Interviewer: A glutamate sits on a loop rich in glycine and proline at the binding site of our target, an HTH gntR-type domain-containing protein from Streptosporangiales. The target's sequence is: MLNREGPTPFYKQIADVIAERIRSGDLPPGSPLPSEAQLVEEYRIARTTARRVARELRDLGLAYTVQGEGTFVGEPGPPRNQRKIPRYQEIATEVAERIRRGELPPNRPIPSEQGLIDQYGVSKVTARQAVQRLRQEGWVFTVPHRGTYPNEPEKWPK

The starting design, a 66-residue minibinder, is: DDDEPVRPVSFRTARWIAELLSGNPGLSPRNRRIIRRQLLHYYRENRDDMHPKIGRTFRAVIRAAQ

Predicted complex (target, then binder):
Amino acid sequence: MLNREGPTPFYKQIADVIAERIRSGDLPPGSPLPSEAQLVEEYRIARTTARRVARELRDLGLAYTVQGEGTFVGEPGPPRNQRKIPRYQEIATEVAERIRRGELPPNRPIPSEQGLIDQYGVSKVTARQAVQRLRQEGWVFTVPHRGTYPNEPEKWPK
Amino acid sequence: DDDEPVRPVSFRTARWIAELLSGNPGLSPRNRRIIRRQLLHYYRENRDDMHPKIGRTFRAVIRAAQ
């Protein structure tokens, strides 16, 4: 099962075991993962190896870390203390950040209204409002019958 | 356990929870209660902006998992 001397790095083998428990529902979404200290103790590994396990699970999209609280199964939602940002504004901010980071390339459209519904679970009205906000702020422009595209960086806000 | 704070999750995670609740017969009763509570919290926090078809699906799954 686990083999320190096999061709697959040991940290990846541990991550795969944990990933299977996550996917099966044994470690349900929202539950905590073993801490670095618990991984060190359970698997007899260095702390740096335990960090690699956690990073691997995050890179797979199976876990996220909350500073000061630990690592948890799934993906985080908006922070609780962020009370009254309308949902369409949250989506627009997230898409704008993806544009800024280059994750949404300039020669391809951003997710359509249906794509935003699929990604965020929101109403058609909310998805439309998010796109309208991105346009108003200078992040995107719409080409009829083709889609909505990131603007040139010169047009981005600030 | 059951008194732990419910952390906010993304739609992708909420959808994943709904799939587990509706489609995984091997889910332990404890884990079923935990993720049902999580999905209920997600639904209550997001229902005003939620796509109606998704909202109906989540509510049905929550009810069936009681």

Designer: All structures and binding effects here are computed, not measured, and may be mistaken.

Interviewer: Every mutation is in the binder. Is the Phe11→Val + Met50→His version a better binder than the starting design?

Designer: Phe11, in the first helix, rests against target Gln119, Tyr120 and Gly121, while loop residue Met50 grazes target Gly121, Val122 and Ser123. The variant is predicted to be a far poorer binder, with no reliable placement on the target. Valine may be too short to replace the ring, though either mutation could be responsible.

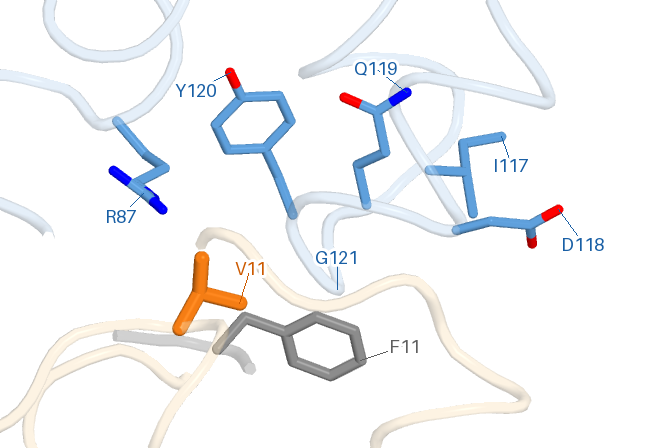
Phe11→Val near target Gln119, Tyr120 and Gly121, with the old side chain gray, the new one orange and target residues blue. Each close-up shows one of several predicted models, with close polar atoms joined by dashes; the text goes by what most predictions agree on, which may be fewer bonds.

Interviewer: Would Tyr42→Asp + Met50→Leu help or hurt the interaction?

Designer: Tyr42, in the second helix, only brushes target Tyr120, and Met50 has its light contact with target Gly121 to Ser123. The pair is predicted to hurt badly, and no dependable complex emerges. Such faint contacts don't explain that; perhaps these residues support the binder's own fold.

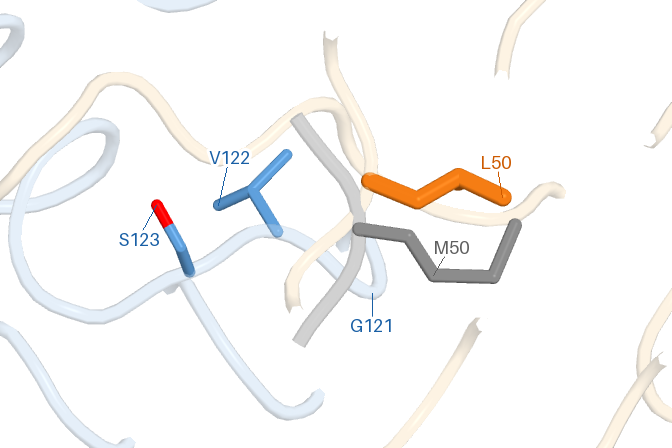
Met50→Leu, overlaid on the earlier pose, beside target Gly121, Val122 and Ser123.

Interviewer: Does binding rise after Ser10→His + Arg12→His?

Designer: Both hold that loop glutamate, target Glu75. Ser10, just before the first helix, hydrogen-bonds to it, and Arg12, within the helix, forms a salt bridge. Predicted binding falls steeply, leaving the binder's position uncertain. Histidine is bulkier than serine and, unlike arginine, mostly uncharged, so it may suit neither role.

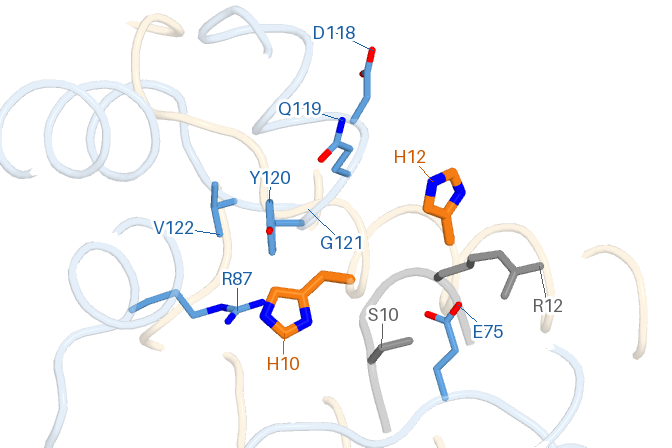
Ser10→His + Arg12→His, overlaid on the earlier pose, with target Glu75, Arg87 and Tyr120.

Interviewer: Does binding get worse or better with His41→Tyr + Asp48→Ala?

Designer: Neither His41, in the second helix, nor Asp48, in the following loop, has a lasting contact with the target. Binding is predicted to get better, and this becomes the current lead. Tyr41 hydrogen-bonds to target Arg80, which binder Pro8 stops touching, while Ala48 stays unengaged. Tyrosine's longer reach may help, but its effect isn't separated from the removal of a charge.

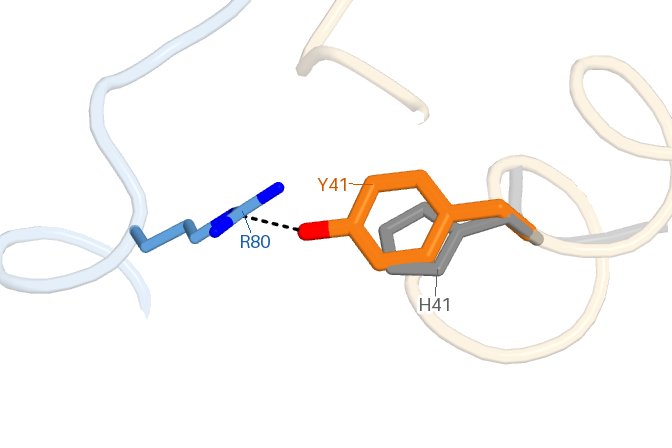
His41→Tyr with target Arg80.

Interviewer: What does Leu20→Val + Glu45→Gln do to affinity?

Designer: Leu20, in the first helix, leans on target Pro29, and Glu45, in the second, skims target Arg83. Predicted affinity holds steady, so the current lead stays. Val20 still reaches Pro29, and Gln45 skims target Lys84. A smaller hydrophobic side chain seems sufficient at position 20.

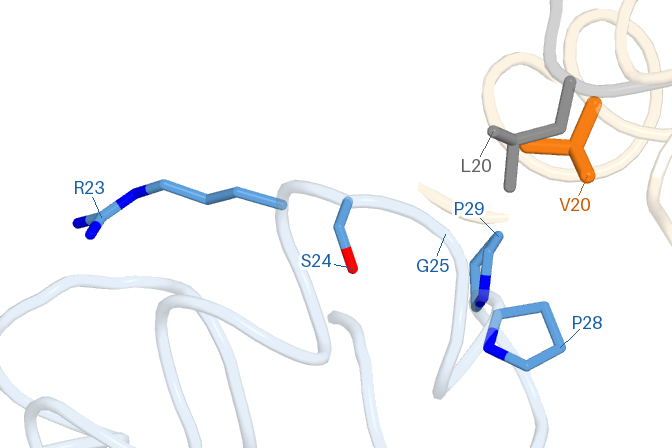
Leu20→Val near target Gly25, Pro28 and Pro29.

Interviewer: Is the Phe11→Met + Leu20→Phe variant a better binder than the current lead?

Designer: Here Phe11 lies against target Tyr120 and Gly121, and Leu20 against target Pro29. The variant is modelled as much poorer, without a trustworthy bound arrangement. Flexible methionine may be a poor substitute for a flat ring, or phenylalanine may crowd a spot where leucine and valine fit.

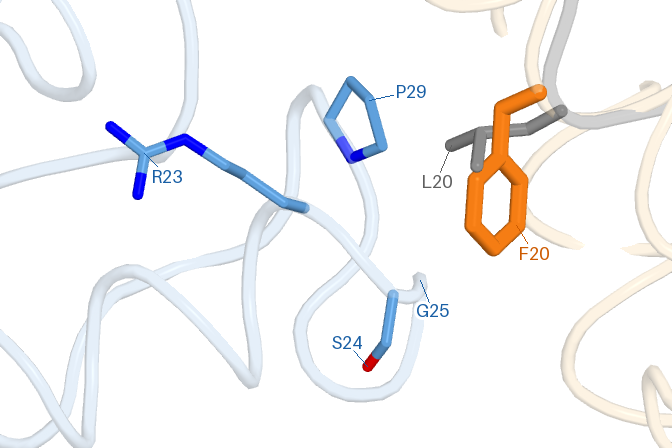
Leu20→Phe, overlaid on the earlier pose, near target Arg23, Gly25 and Pro29.

Interviewer: Would Glu4→Pro + Gly23→His help or hurt?

Designer: Glu4, in the opening loop, touches target Pro32; Gly23, ending the first helix, has no regular target partner. The pair is expected to help, and it joins the current lead. Pro4 keeps the Pro32 contact and His23 adds none, so the contacts offer little explanation. Proline might stiffen the loop, but either mutation could contribute.

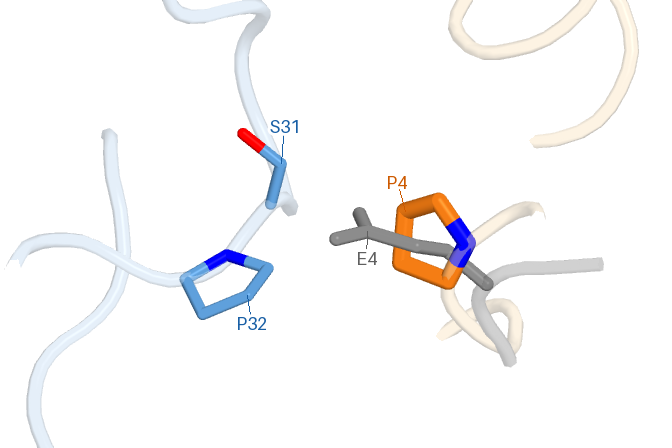
Glu4→Pro beside target Ser31 and Pro32.

Interviewer: Tell me whether binding rises after Arg12→Glu + Glu45→Ile.

Designer: Arg12 has its salt bridge to target Glu75, while Glu45 now makes no consistent target contact. Computed binding falls, and the pair is dropped. Neither new residue engages the target, although binder Phe11 picks up target Gln119. The likely cost is replacing an attraction to Glu75 with a like charge, though that mutation isn't tested alone.

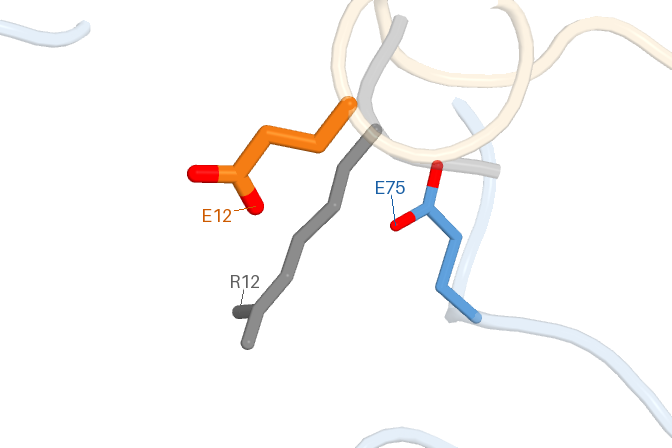
Arg12→Glu with target Glu75.

Interviewer: Is binding worse or better with His51→Asn + Gln66→Ala?

Designer: Loop residue His51 touches target Ile117 and Ser123 and shares a backbone hydrogen bond with target Gly121. Gln66, at the binder's end, has no stable target contact. Most likely neither, by the prediction, so the current lead is unchanged. Asn51 loses Ser123 but keeps Ile117 and the backbone bond, which plausibly doesn't need histidine's ring.

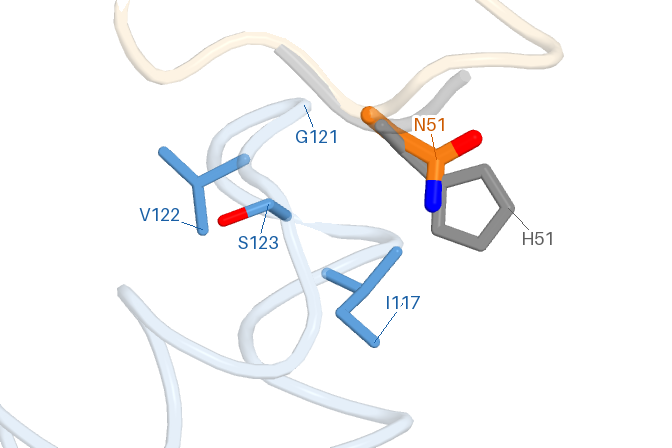
His51→Asn among target Ile117, Gly121, Val122 and Ser123.

Interviewer: How does Asn31→Val + Tyr42→Trp affect affinity?

Designer: Asn31, in the second helix, hydrogen-bonds to the backbone of target Gly25 and Asp26 and sits against target Pro28. Tyr42 brushes target Tyr120. The pair lowers predicted affinity and isn't kept. Val31 only grazes Gly25 and Pro28, and Trp42 still just brushes Tyr120. Binder Leu27 loses Gly25, while binder Phe11 gains target Asp118. Valine's side chain cannot form hydrogen bonds, which may account for the decline.

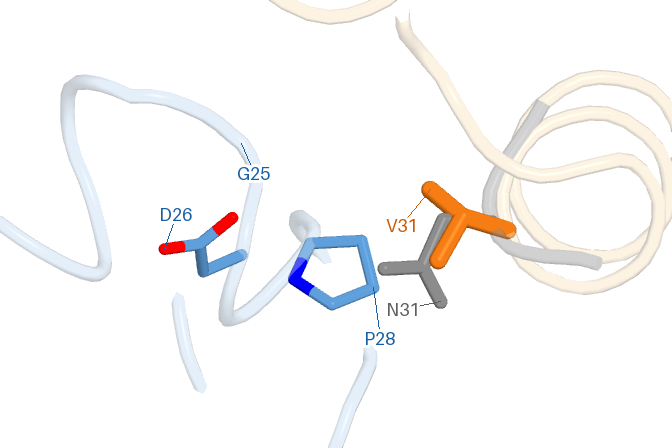
Asn31→Val near target Gly25, Asp26 and Pro28.

Interviewer: Does Ile17→Ala + His51→Asn make a better binder than the current lead?

Designer: Ile17, in the first helix, meets target Pro29, and His51 contacts target Ile117, Gly121 and Ser123. Yes, it is predicted to be far better, and it becomes the current lead. Ala17 still meets Pro29, and Asn51 again keeps Ile117 and Gly121. Binder Thr13 gains target Pro29 and Gly74, while binder Trp16 moves from target Ile22, Pro29 and Val73 to Arg23. Since the earlier variant containing Asn51 was neutral, I suspect alanine lets the helix settle differently, but it is never tested alone.

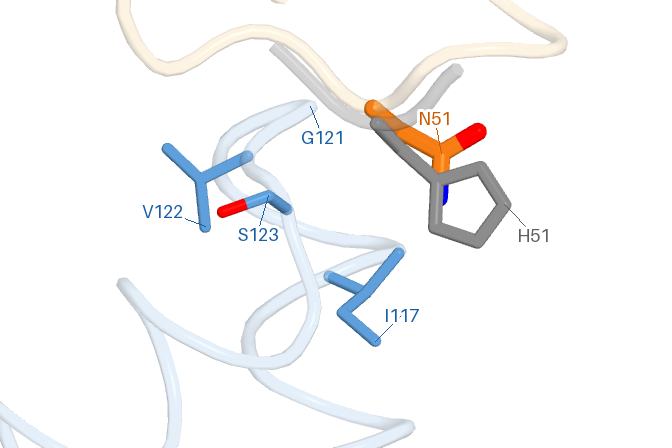
His51→Asn with target Ile117 and Gly121 to Ser123.

Interviewer: Would Arg7→Pro + His23→Asp help or hurt the interaction?

Designer: Arg7, in the opening loop, has a salt bridge to target Glu69, a hydrogen bond to target Tyr64 and a contact with target Phe72. His23 has no persistent target partner. The pair is predicted to hurt greatly and is discarded. Pro7 touches both aromatic rings but loses the polar bonds. Binder Pro8 and Val9 gain Tyr64, and Trp16 regains target Ile22, while binder Pro4 and Thr13 lose target Pro32 and Pro29, respectively. The gains probably cannot replace arginine's bonds, though Asp23 may also matter.

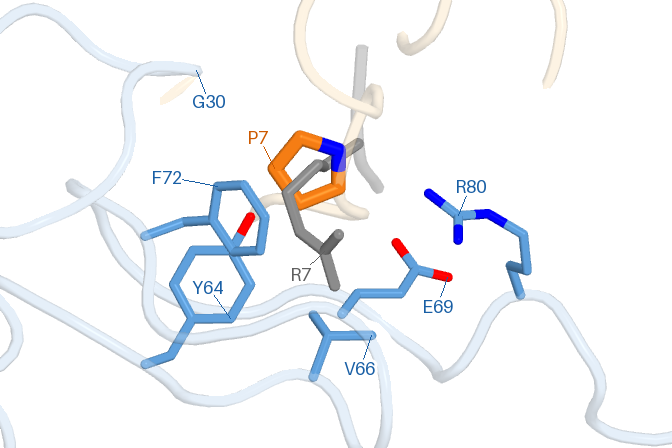
Arg7→Pro near target Tyr64, Glu69 and Phe72.

Interviewer: Does binding rise with Arg7→Pro + Ser10→Gln?

Designer: Arg7 holds target Tyr64, Glu69 and Phe72, and Ser10 bonds to target Glu75. No, modelled binding falls sharply, and the binder finds no convincing position. Disturbing two attachment points on one loop may be too much.

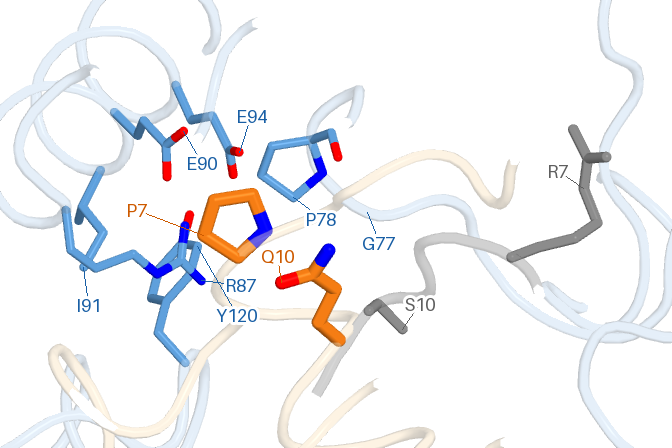
Arg7→Pro + Ser10→Gln, overlaid on the earlier pose, with target Gly77, Pro78, Glu94 and Tyr120.

Interviewer: Does binding get worse or better with Ser10→Tyr + Gln38→Met?

Designer: Ser10 has its hydrogen bonds to target Glu75, and Gln38, in the second helix, skims target Pro29 and Gly30. Much worse, according to the prediction. Tyr10 keeps the backbone bond to Glu75 but loses the other, touches target Tyr120 and bonds to target Glu94. Met38 settles against Pro29. Binder Trp16 regains its former partners, while binder Thr13 and Ala17 lose Pro29 and Arg12 fits less closely against Glu75. The larger side chains may displace the first helix, so new contacts need not mean improvement.

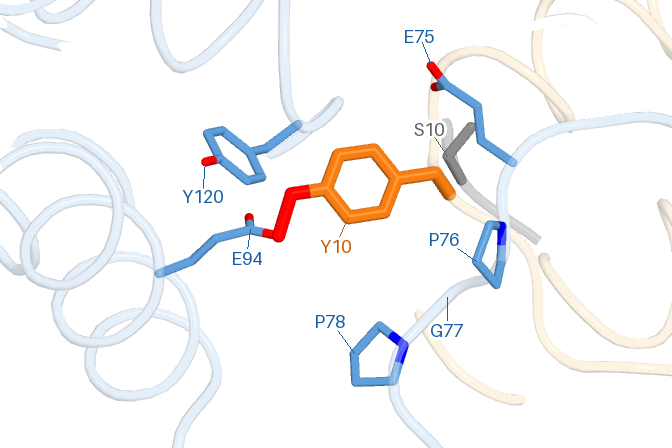
Ser10→Tyr with target Glu75, Glu94 and Tyr120.

Interviewer: What does Ser10→Trp + Met50→Thr do to affinity?

Designer: Ser10 sits on target Glu75, and Met50 lightly meets target Gly121 to Ser123. The pair lowers expected affinity severely, with no credible complex. Every larger residue tried at position 10 accompanies a large loss, suggesting limited room. But every variant replacing Met50 fares as badly, so the blame is unresolved.

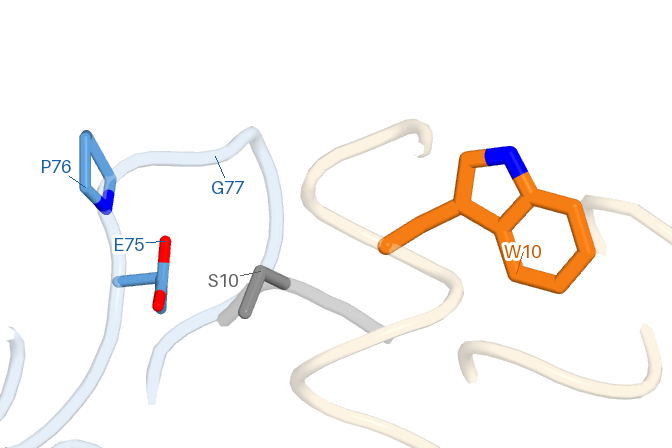
Ser10→Trp beside target Glu75, Pro76 and Gly77.

Interviewer: Is Thr13→Tyr + Asp49→Tyr a better binder than the current lead?

Designer: Thr13, in the first helix, nestles against target Pro29 and Gly74 and bonds to the backbone of target Glu75. Loop residue Asp49 touches target Arg87 and hydrogen-bonds to target Ser123 and Thr126. No, it is predicted to be far poorer and cannot be placed reliably. Large rings probably disrupt one or both of these close polar fits.

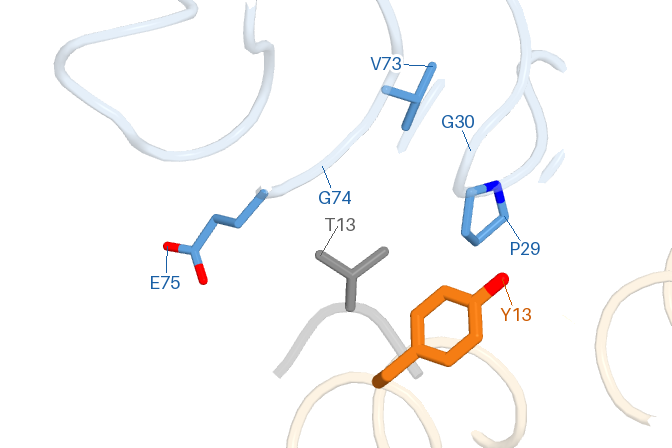
Thr13→Tyr, overlaid on the earlier pose, near target Pro29, Gly74 and Glu75.

Interviewer: Which design comes out best overall?

Designer: The one carrying Glu4→Pro + Ile17→Ala + Gly23→His + His41→Tyr + Asp48→Ala + His51→Asn. It is predicted to bind far better than the start, with a confidently modelled interface. Its sequence is: DDDPPVRPVSFRTARWAAELLSHNPGLSPRNRRIIRRQLLYYYRENRADMNPKIGRTFRAVIRAAQ

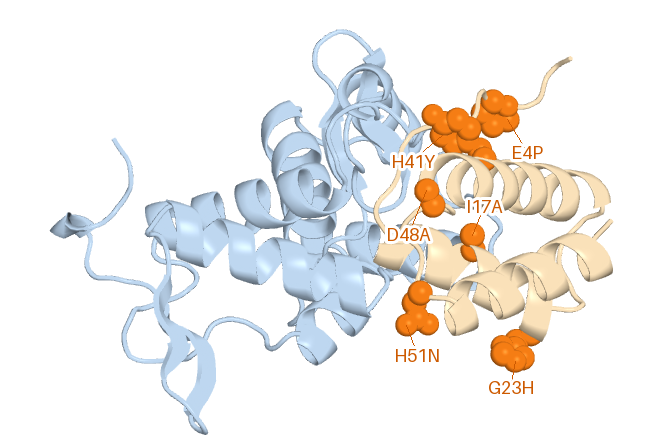
The final complex, with the target pale blue, the binder pale orange and side chains that differ from the start as orange spheres.

Interviewer: What does this target want from a binder?

Designer: The predictions favor small polar residues, Ser10 and Thr13, around target Glu75, with Arg12 supplying the opposite charge and Arg7 doing likewise for target Glu69. Against target Pro29, they favor alanine at binder position 17 and leucine or valine at 20, with Asn31 bonding to the target's backbone nearby. Along target Ile117 to Thr126, the best design uses the ring of Phe11 and the hydrogen bonds of Asp49 and Asn51. Its Tyr41 reaches target Arg80, and its Pro4 meets target Pro32.

Because the mutations come in pairs, these preferences are inferences. They argue against bulk at binder positions 10, 13 and 20, against losing either arginine or the hydrogen bonding of Asn31, and against assuming that lightly engaged residues such as Tyr42 and Met50 are free to change.